# Reshaping a nanobody against a MerR-type protein

The target is a bacterial protein containing a MerR-type helix-turn-helix domain. The site is mostly helical, with a nonpolar patch bordered by charged side chains. The binder is a 114-residue nanobody.

Target sequence: MSQEILYTVPQLSKELAITERTIRFYESKNLIKPKRVGSTRIFNYKDRARLLIILRAKKLGFSLKEIKTYLDLYEVEPSQKIQSKNALKAISHRLFQLEDQKKEINIIIKELKSLKKDIVKTLEHS

Starting nanobody: DVQLQESGGGLVQAGGSLRLSCAASGSFLAFLEVGWWRQAPGKEREFVARILNFDIKGLADSVKGRFTISIDSAENTLALQMNRLKPEDTAVYYCFALNGSQYWGQGTQVTVSS

Predicted starting complex, target first:
């Protein structure tokens, strides 16, 4: 692929279905660092990939601090061993949280089913 | 090191349909972007369809309403359903994936006769 595609803030906002303010917010937090040509921000494919990582990690429930640590390690560690250990720790913790939430949801479902059954019986005696 | 392999190309009459598939050595859900690009003789490679973060689908204007992109998680394949094909759709179609690095398949020829 001999051509580099460049993106503006409006183009990324439309493509990723997020606001321009969200993109500028992530820049203000040093999560992305686009080039400036005059006053215009220009994003290359790496900047777009970082933004996609941010959005996916937010959807999975990671904090901005965790995301920044991951992204910063990606840029400075060629072997990516430290980055992989960091990611494994964060993912493992998130999985533990989700498994715990799953257990609680199952308990709530059982309670609601019991209540539903009792209410149905009450309505049958009216 | 991800490997992508396209299949499903061929010769079809205008108005017909084809379904392209792409198999990957890793899970398609792990990629930031997966999609299809095409290159007609003497032209630059152009975007056809993509899925971003396994949920946001995009299609080139020239194929909207005719092409559909999907991931089959059970088969771990990326598919491009191409309906109401036109001679202008004749091209080599490339599977594309991104996970920090860009990966391209070898391409599959689609030829639409009038």
């Amino acid at each position: 692929m001999s051509q580099e595609i460049l993106y503006t803030v409006p183009q990324l906002s439309k493509e990723l279905a997020i606001t321009e303010r969200t993109i500028r917010f992530y820049e203000s937090k040093n999560l992305i660092k686009p080039k400036r040509v005059g006053s215009t921000r220009i994003f290359n494919y790496k900047d777009r990939a970082r933004l996609l990582i941010i959005l996916r990690a937010k959807k999975l429930g990671f904090s901005l601090k965790e995301i920044k640590t991951y992204l910063d390690l990606y840029e400075v560690e060629p072997s990516q061993k430290i980055q992989s250990k960091n990611a494994l720790k964060a993912i493992s913790h998130r999985l533990f949280q989700l498994e715990d939430q799953k257990k609680e949801i199952n308990i709530i479902i059982k309670e609601l089913k019991s209540l539903k059954k009792d209410i149905v019986k009450t309505l049958e005696h009216s | 090191d991800v490997q992508l392999q396209e299949s499903g190309g061929g010769l079809v009459q205008a108005g017909g349909s084809l379904r392209l598939s792409c198999a990957a050595s890793g899970s398609f859900l792990a990629f930031l972007e997966v999609g299809w690009w095409r290159q007609a003789p003497g032209k630059e490679r152009e975007f056809v369809a993509r899925i971003l973060n396994f949920d946001i689908k995009g299609l080139a204007d020239s194929v909207k309403g005719r092409f559909t992109i999907s991931i089959d998680s059970a088969e771990n394949t990326l598919a491009l359903q191409m309906n109401r094909l036109k001679p202008e759709d004749t091209a080599v179609y490339y599977c594309f994936a991104l996970n920090g690095s860009q990966y391209w398949g070898q391409g599959t020829q689609v030829t639409v006769s009038s």

Every structure and effect on binding here is computed, not measured. Numbering runs sequentially along each chain, without an antibody scheme.

Initially, Leu32 in the binder's first binding loop, CDR1, rests on the target's nonpolar Ala49, Leu52 and Ile53. Binder Glu33, Arg50 and Asp55 form salt bridges with target Arg48, Glu15 and Lys59, respectively. Each variant is made from, and compared with, the best design so far: the incumbent.

## Ala30→Leu and Gln102→Asn

Is the variant with Ala30→Leu and Gln102→Asn at least as good as the incumbent?

Yes, it is predicted to match it, though a tie leaves the incumbent in place. In CDR1, Leu30 only grazes target Arg56, as alanine does. In CDR3, the shorter Asn102 gives up glutamine's packing against target Tyr45. New contacts may compensate: binder Leu29 makes a backbone hydrogen bond with target Arg56, and binder Ile56 meets target Leu16.

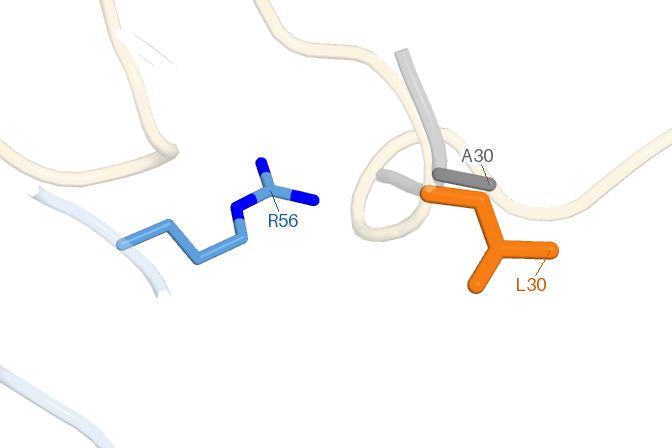
Ala30→Leu beside target Arg56, with the old side chain gray, the new one orange and the target blue. These views use one predicted model apiece and draw its polar contacts as dashes; some don't hold up in repeat predictions, and the text doesn't count them.

## Leu52→Asp and Asp55→Asn

Do Leu52→Asp and Asp55→Asn reduce the binder's affinity?

Yes, predicted affinity drops sharply. In the incumbent's CDR2, Leu52 lies against the target's Glu15 and Leu52, while Asp55 pairs with target Lys59. The variant cannot be placed reliably on the target. A carboxylate near Glu15 and the loss of a salt bridge are both plausible causes, but their effects cannot be separated.

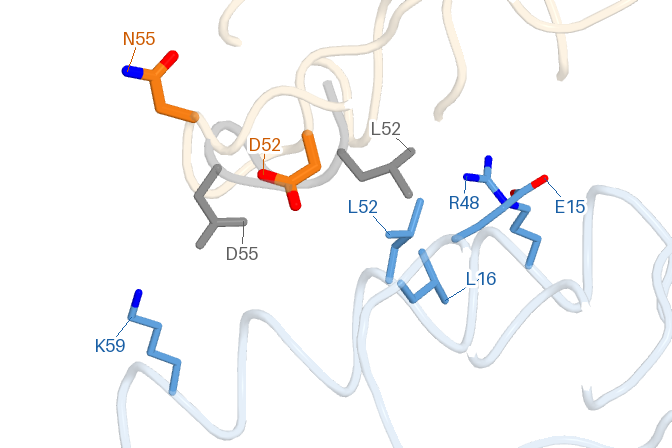
Leu52→Asp and Asp55→Asn with target Glu15, Leu16, Arg48, Leu52 and Lys59.

## Asp55→Glu

Does Asp55→Glu loosen the binder's hold on the target?

No, the modelled hold is essentially unaffected, and the incumbent stays. The longer glutamate keeps the salt bridge to target Lys59 and also leans against it, while binder Leu29 gains a backbone hydrogen bond to target Arg56. A flexible lysine can apparently accommodate either acid.

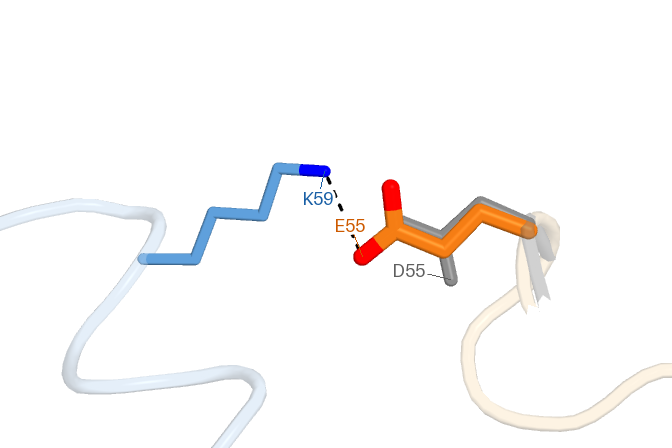
Asp55→Glu beside target Lys59.

## Asn53→Asp

Is Asn53→Asp harmful or helpful to the complex?

Harmful, by prediction. Asn53 in CDR2 hydrogen-bonds to the backbone of target Leu52 and rests against target Arg56. Aspartate instead forms a salt bridge with Arg56 and a backbone hydrogen bond with target Lys59. Binder Leu29 and Phe54 gain contacts, but Leu32 leaves target Ala49. Aspartate's side chain cannot donate a hydrogen bond as an amide can, and the new charge pair may not repay what is lost.

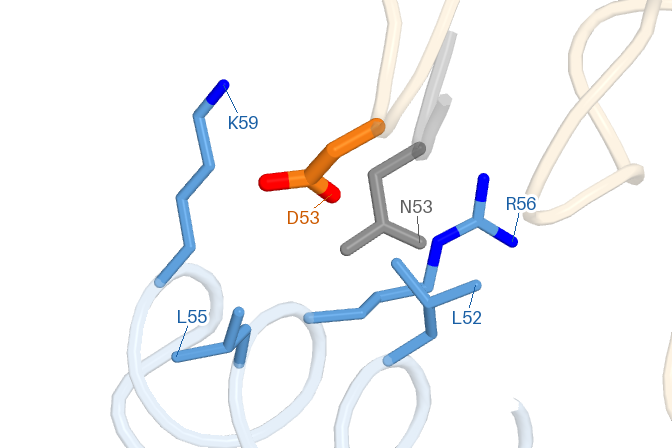
Asn53→Asp with target Leu52, Leu55, Arg56 and Lys59.

## Phe31→Val and Asp55→Ser

Is Phe31→Val with Asp55→Ser an upgrade?

No, more of a predicted sidegrade. In CDR1, Phe31 hardly reaches target Arg56, whereas Val31 makes a backbone hydrogen bond to it, as binder Leu29 now does. Ser55 loses the salt bridge to target Lys59. Either that bridge matters little or the new bonds offset its loss.

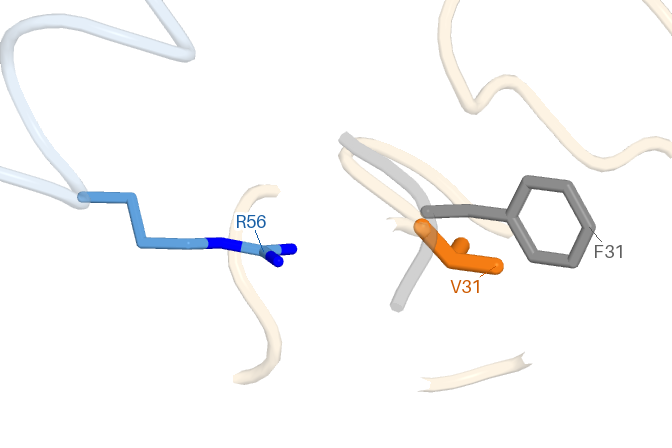
Phe31→Val beside target Arg56.

## Asn53→Ile

Does Asn53→Ile clear the bar set by the incumbent?

It draws level in predicted binding, so Asn53 stays. Isoleucine trades the hydrogen bond to the target backbone for packing against target Leu52, Leu55 and Arg56. Binder Phe54 gains contact with target Leu55 and Lys59, while the two chains' Leu52 residues part and binder Asp55 loses its salt bridge. Nonpolar contact seems able to stand in for polar bonds here.

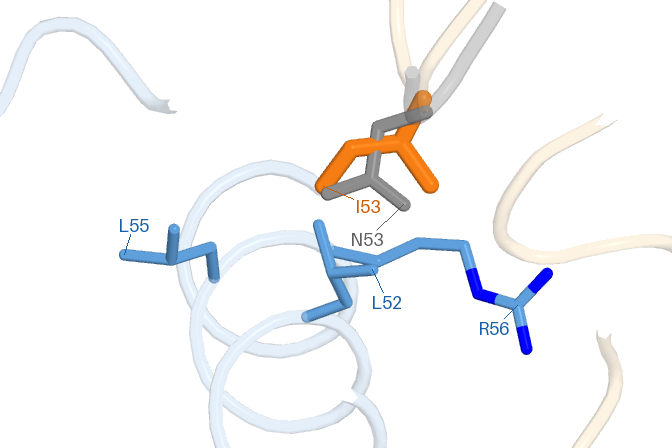
Asn53→Ile with target Leu52, Leu55 and Arg56.

## Leu32→Lys and Asn53→Asp

Do Leu32→Lys and Asn53→Asp lower affinity for the target?

Yes, computed affinity falls a long way, and no dependable binding arrangement emerges. The swaps remove both the leucine covering target Ala49, Leu52 and Ile53 and the amide bonded to the target backbone. Asp53 alone does less damage, so lysine probably adds to it, since burying a charge against a nonpolar patch is costly.

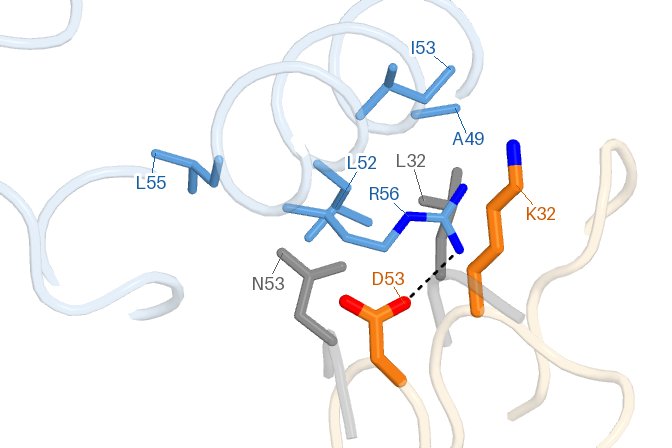
Leu32→Lys and Asn53→Asp with target Ala49, Leu52, Ile53, Leu55 and Arg56.

## Glu33→Arg and Asn53→Trp

Do Glu33→Arg and Asn53→Trp weaken the binder's grip?

Yes, the predicted grip is far weaker, and the binder's position becomes uncertain. Glu33 in CDR1 pairs with target Arg48, so arginine would turn attraction into repulsion. Tryptophan may also be too bulky for the spot Asn53 occupies beside target Leu52 and Arg56. Either swap, or both, could be responsible.

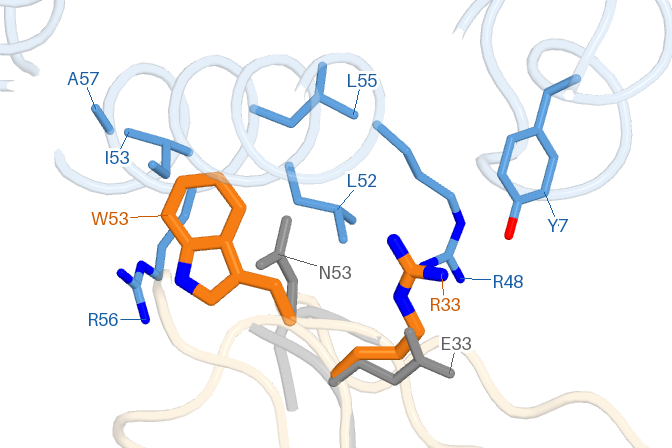
Asn53→Trp and Glu33→Arg, overlaid on the incumbent's pose, with target residues including Arg48, Leu52, Leu55 and Arg56.

## Phe31→Met

Does Phe31→Met harm or help the complex?

Neither; it is modelled as roughly neutral. Met31 makes a backbone hydrogen bond with target Arg56, which Phe31 only brushes, while binder Phe54 loses its contact with that arginine. Valine makes this kind of bond too, suggesting that the side chain at position 31 is of minor importance.

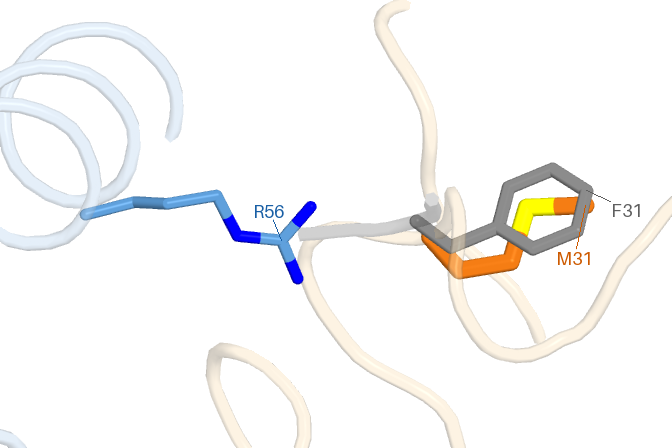
Phe31→Met beside target Arg56.

## Arg50→Lys and Gly100→Asn

Do Arg50→Lys and Gly100→Asn amount to an upgrade?

Yes, a predicted upgrade, and this variant becomes the incumbent. In CDR2, Lys50 keeps the salt bridge to target Glu15 and adds packing against it, though it remains near the like charge of target Arg48. In CDR3, Gly100 scarcely meets target Tyr74, whereas Asn100 lies against it and hydrogen-bonds to target Gln80. Binder Ile56 also reaches target Leu16. Both swaps add contact, so neither can claim the gain alone.

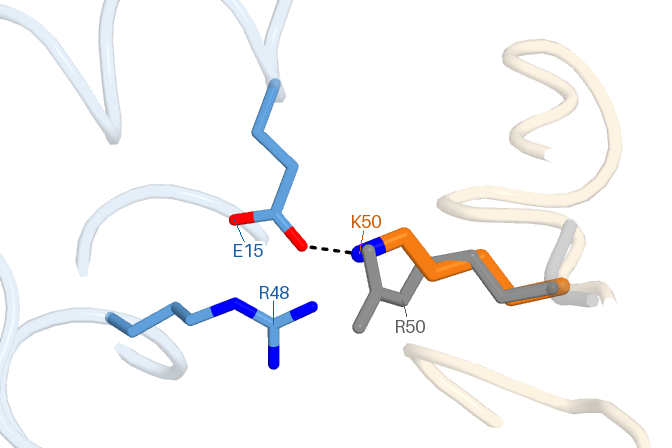
Arg50→Lys with target Glu15 and Arg48.

## Asn99→Leu

Does the Asn99→Leu variant measure up to the incumbent?

Yes, it surpasses it in predicted binding, and Leu99 is carried forward. Neither residue at this CDR3 position touches the target consistently, so direct contacts do not explain the gain. Elsewhere, binder Leu98 settles against target Ala49, Trp37 picks up the contact with target Ile5 also seen at the start, and Ala30 makes a backbone hydrogen bond to target Arg56. Binder Asn53 stops packing against that arginine. Leucine may act indirectly by changing how the loop sits.

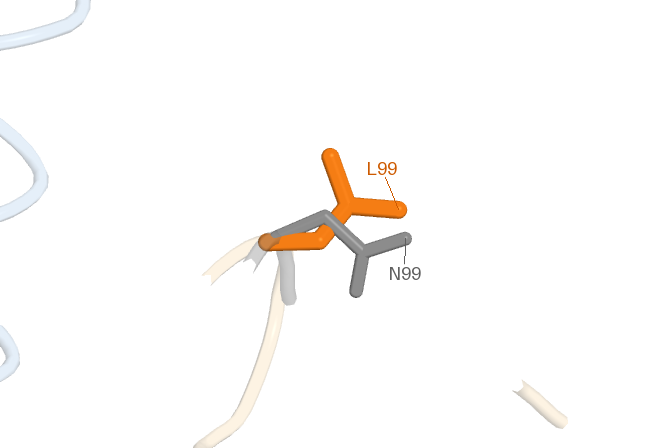
Asn99→Leu, with no target residue close enough to draw.

## Ser101→His

Does Ser101→His reduce affinity?

No, expected affinity stays about the same, and the swap is not kept. Ser101 in CDR3 only skims target Tyr45, and histidine finds no lasting partner. This position appears to contribute little to the interface.

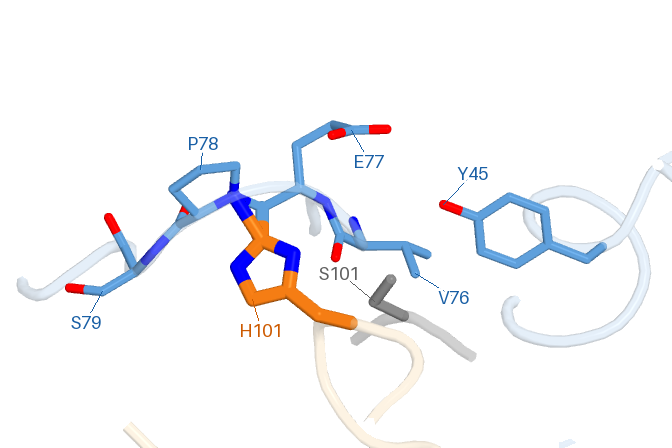
Ser101→His with target Tyr45, Val76, Glu77, Pro78 and Ser79.

## Leu98→Val

Does Leu98→Val reduce how well the binder holds on?

Yes, the modelled hold is reduced. Leu98 in CDR3 nestles against target Tyr45 and Ala49, while valine keeps neither contact. Binder Trp37 also leaves target Ile5, and binder Gln102 leaves Tyr45. Valine is still nonpolar but is shorter and branches nearer the backbone, so reach seems to matter here.

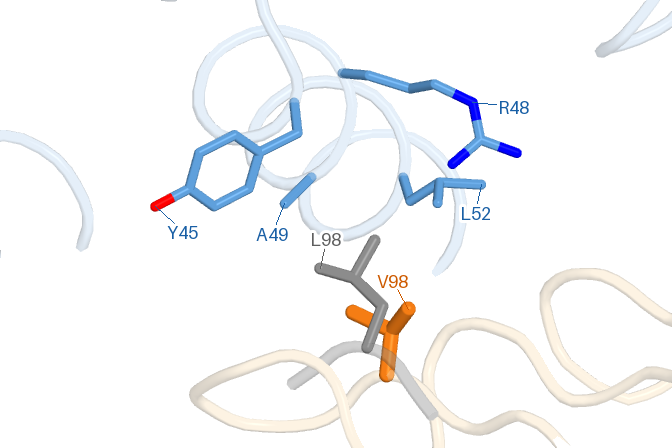
Leu98→Val with target Tyr45, Arg48, Ala49 and Leu52.

## Leu98→Val and Asn100→Met

Is Leu98→Val with Asn100→Met harmful or helpful?

Very harmful, according to the prediction. Val98 again loses target Tyr45 and Ala49. Met100 gains packing and a backbone hydrogen bond with target Tyr74, which Asn100 touches only lightly in the current incumbent. That does not rescue the variant, and these contacts do not explain why it fares worse than Val98 alone.

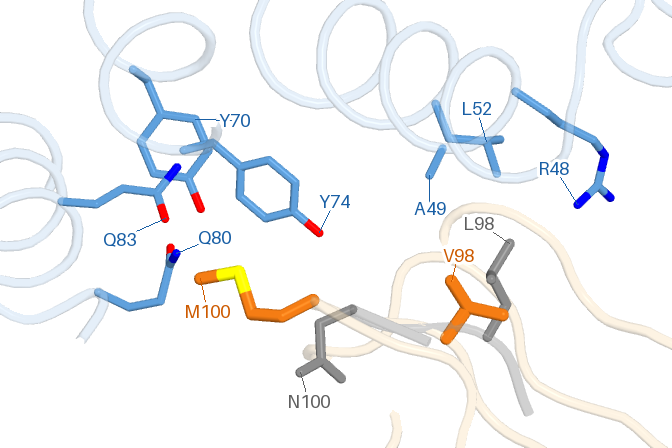
Asn100→Met and Leu98→Val with target residues including Ala49, Leu52, Tyr74 and Gln80.

## Asn53→Leu and Asn100→Gly

Is the pairing of Asn53→Leu and Asn100→Gly an upgrade?

No, it is a large predicted downgrade. Leu53 exchanges asparagine's hydrogen bonds to target Leu52 and Arg56 for packing against target Leu52, Leu55 and Arg56, plus a backbone bond to target Lys59. Position 100 remains at the fringe of target Tyr74. Binder Leu32 shifts from target Ala49 to Arg56, binder Phe31 loses its backbone bond to that arginine, and binder Trp37 leaves target Ile5. Isoleucine is tolerated at position 53 in the starting design, so the cause may involve leucine's shape or a more flexible CDR3.

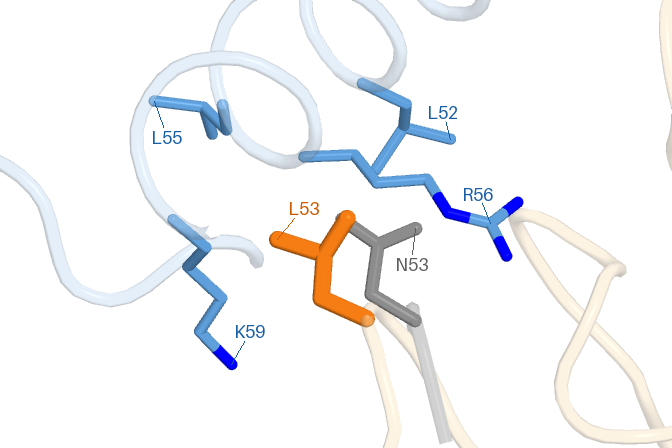
Asn53→Leu with target Leu52, Leu55, Arg56 and Lys59.

## Phe54→Leu

Is the Phe54→Leu variant at least the incumbent's equal?

Yes, it is computed to surpass it and takes its place. Phe54 in CDR2 lies against target Arg56, which the smaller leucine hardly reaches. Meanwhile, binder Leu29 gains a backbone hydrogen bond to Arg56, and binder Asn53 packs against target Leu52. Removing the ring may let its neighbours fit more closely.

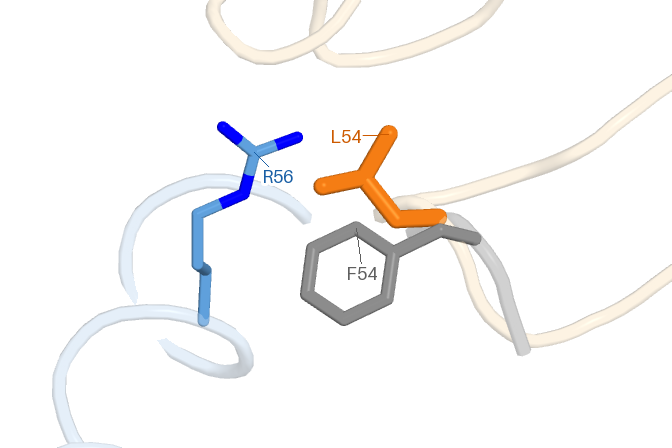
Phe54→Leu beside target Arg56.

## Leu32→Arg

Does Leu32→Arg cost the binder affinity?

Yes, the predicted loss is large. Leucine's fit against target Ala49, Leu52 and Ile53 gives way to a complex with no trustworthy arrangement. This single swap isolates position 32 and supports the inference from the lysine variant that the patch rejects a long, positively charged side chain.

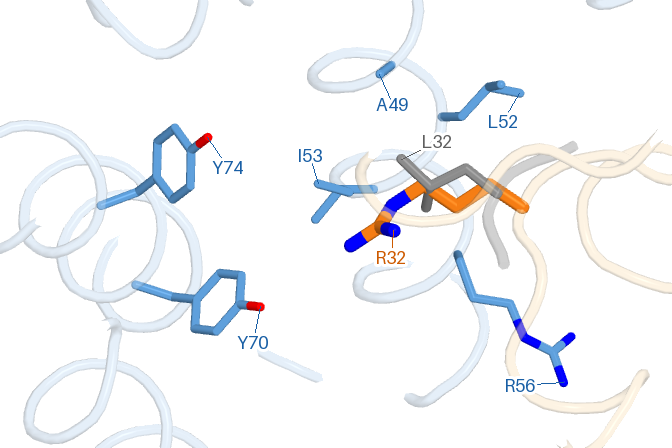
Leu32→Arg with target Ala49, Leu52, Ile53, Arg56, Tyr70 and Tyr74.

## Lys50→Arg and Asp55→Glu

Do Lys50→Arg and Asp55→Glu slacken the binder's hold?

No, the predicted hold is about the same, and the incumbent remains. The salt bridges to target Glu15 and Lys59 both survive, with packing lost at the first and gained at the second. Since Glu55 alone is neutral in the starting design, either base may serve at position 50. That hints, without proving it, that Asn100 accounts for the earlier joint gain.

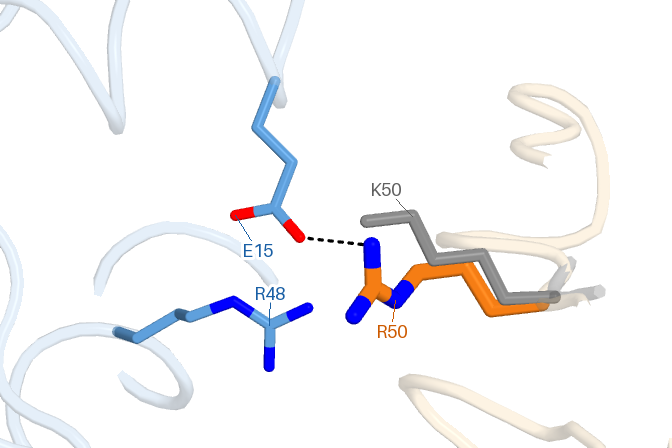
Lys50→Arg with target Glu15 and Arg48.

## Arg50→Lys, Phe54→Leu, Asn99→Leu and Gly100→Asn together

Which design comes out best?

The one carrying these four swaps. It is predicted to bind far better than the starting nanobody, with moderate confidence in the modelled interface. In this complex, binder Leu99 and Asn100 both make backbone hydrogen bonds with target Tyr74.

Final nanobody: DVQLQESGGGLVQAGGSLRLSCAASGSFLAFLEVGWWRQAPGKEREFVAKILNLDIKGLADSVKGRFTISIDSAENTLALQMNRLKPEDTAVYYCFALLNSQYWGQGTQVTVSS

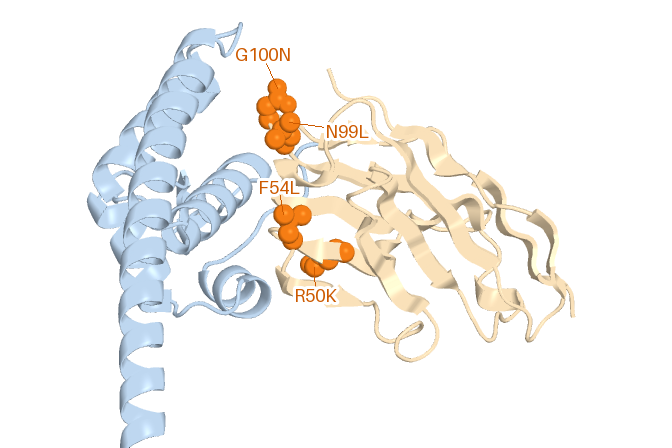
The whole final complex, with the target pale blue, the binder pale orange and side chains that differ from the start as orange spheres.

## What does this target want from a binder?

The predictions favor leucines on the target's helical patch: binder Leu32 against Ala49, Leu52 and Ile53, and binder Leu98 against Tyr45 and Ala49. Framework residues Trp37 and Trp104 extend the packing to target Ile5 and Met1.

Around the patch, they favor complementary charges: lysine or arginine at binder position 50 for target Glu15, and probably an acid at 33 for target Arg48. Either acid at 55 suits target Lys59, although that bridge appears replaceable. Binder Asn53 supplies hydrogen bonds to target Leu52 and Arg56, and no substitute tried improves on it. Leucine is favored at 54 and 99, apparently for indirect reasons, and asparagine more tentatively at 100.

The predictions argue against a positive charge at binder position 32, aspartate at 53 and the shorter valine at 98. Aspartate at 52, arginine at 33, tryptophan or leucine at 53, and methionine or glycine at 100 also call for caution, though that evidence comes only from paired swaps.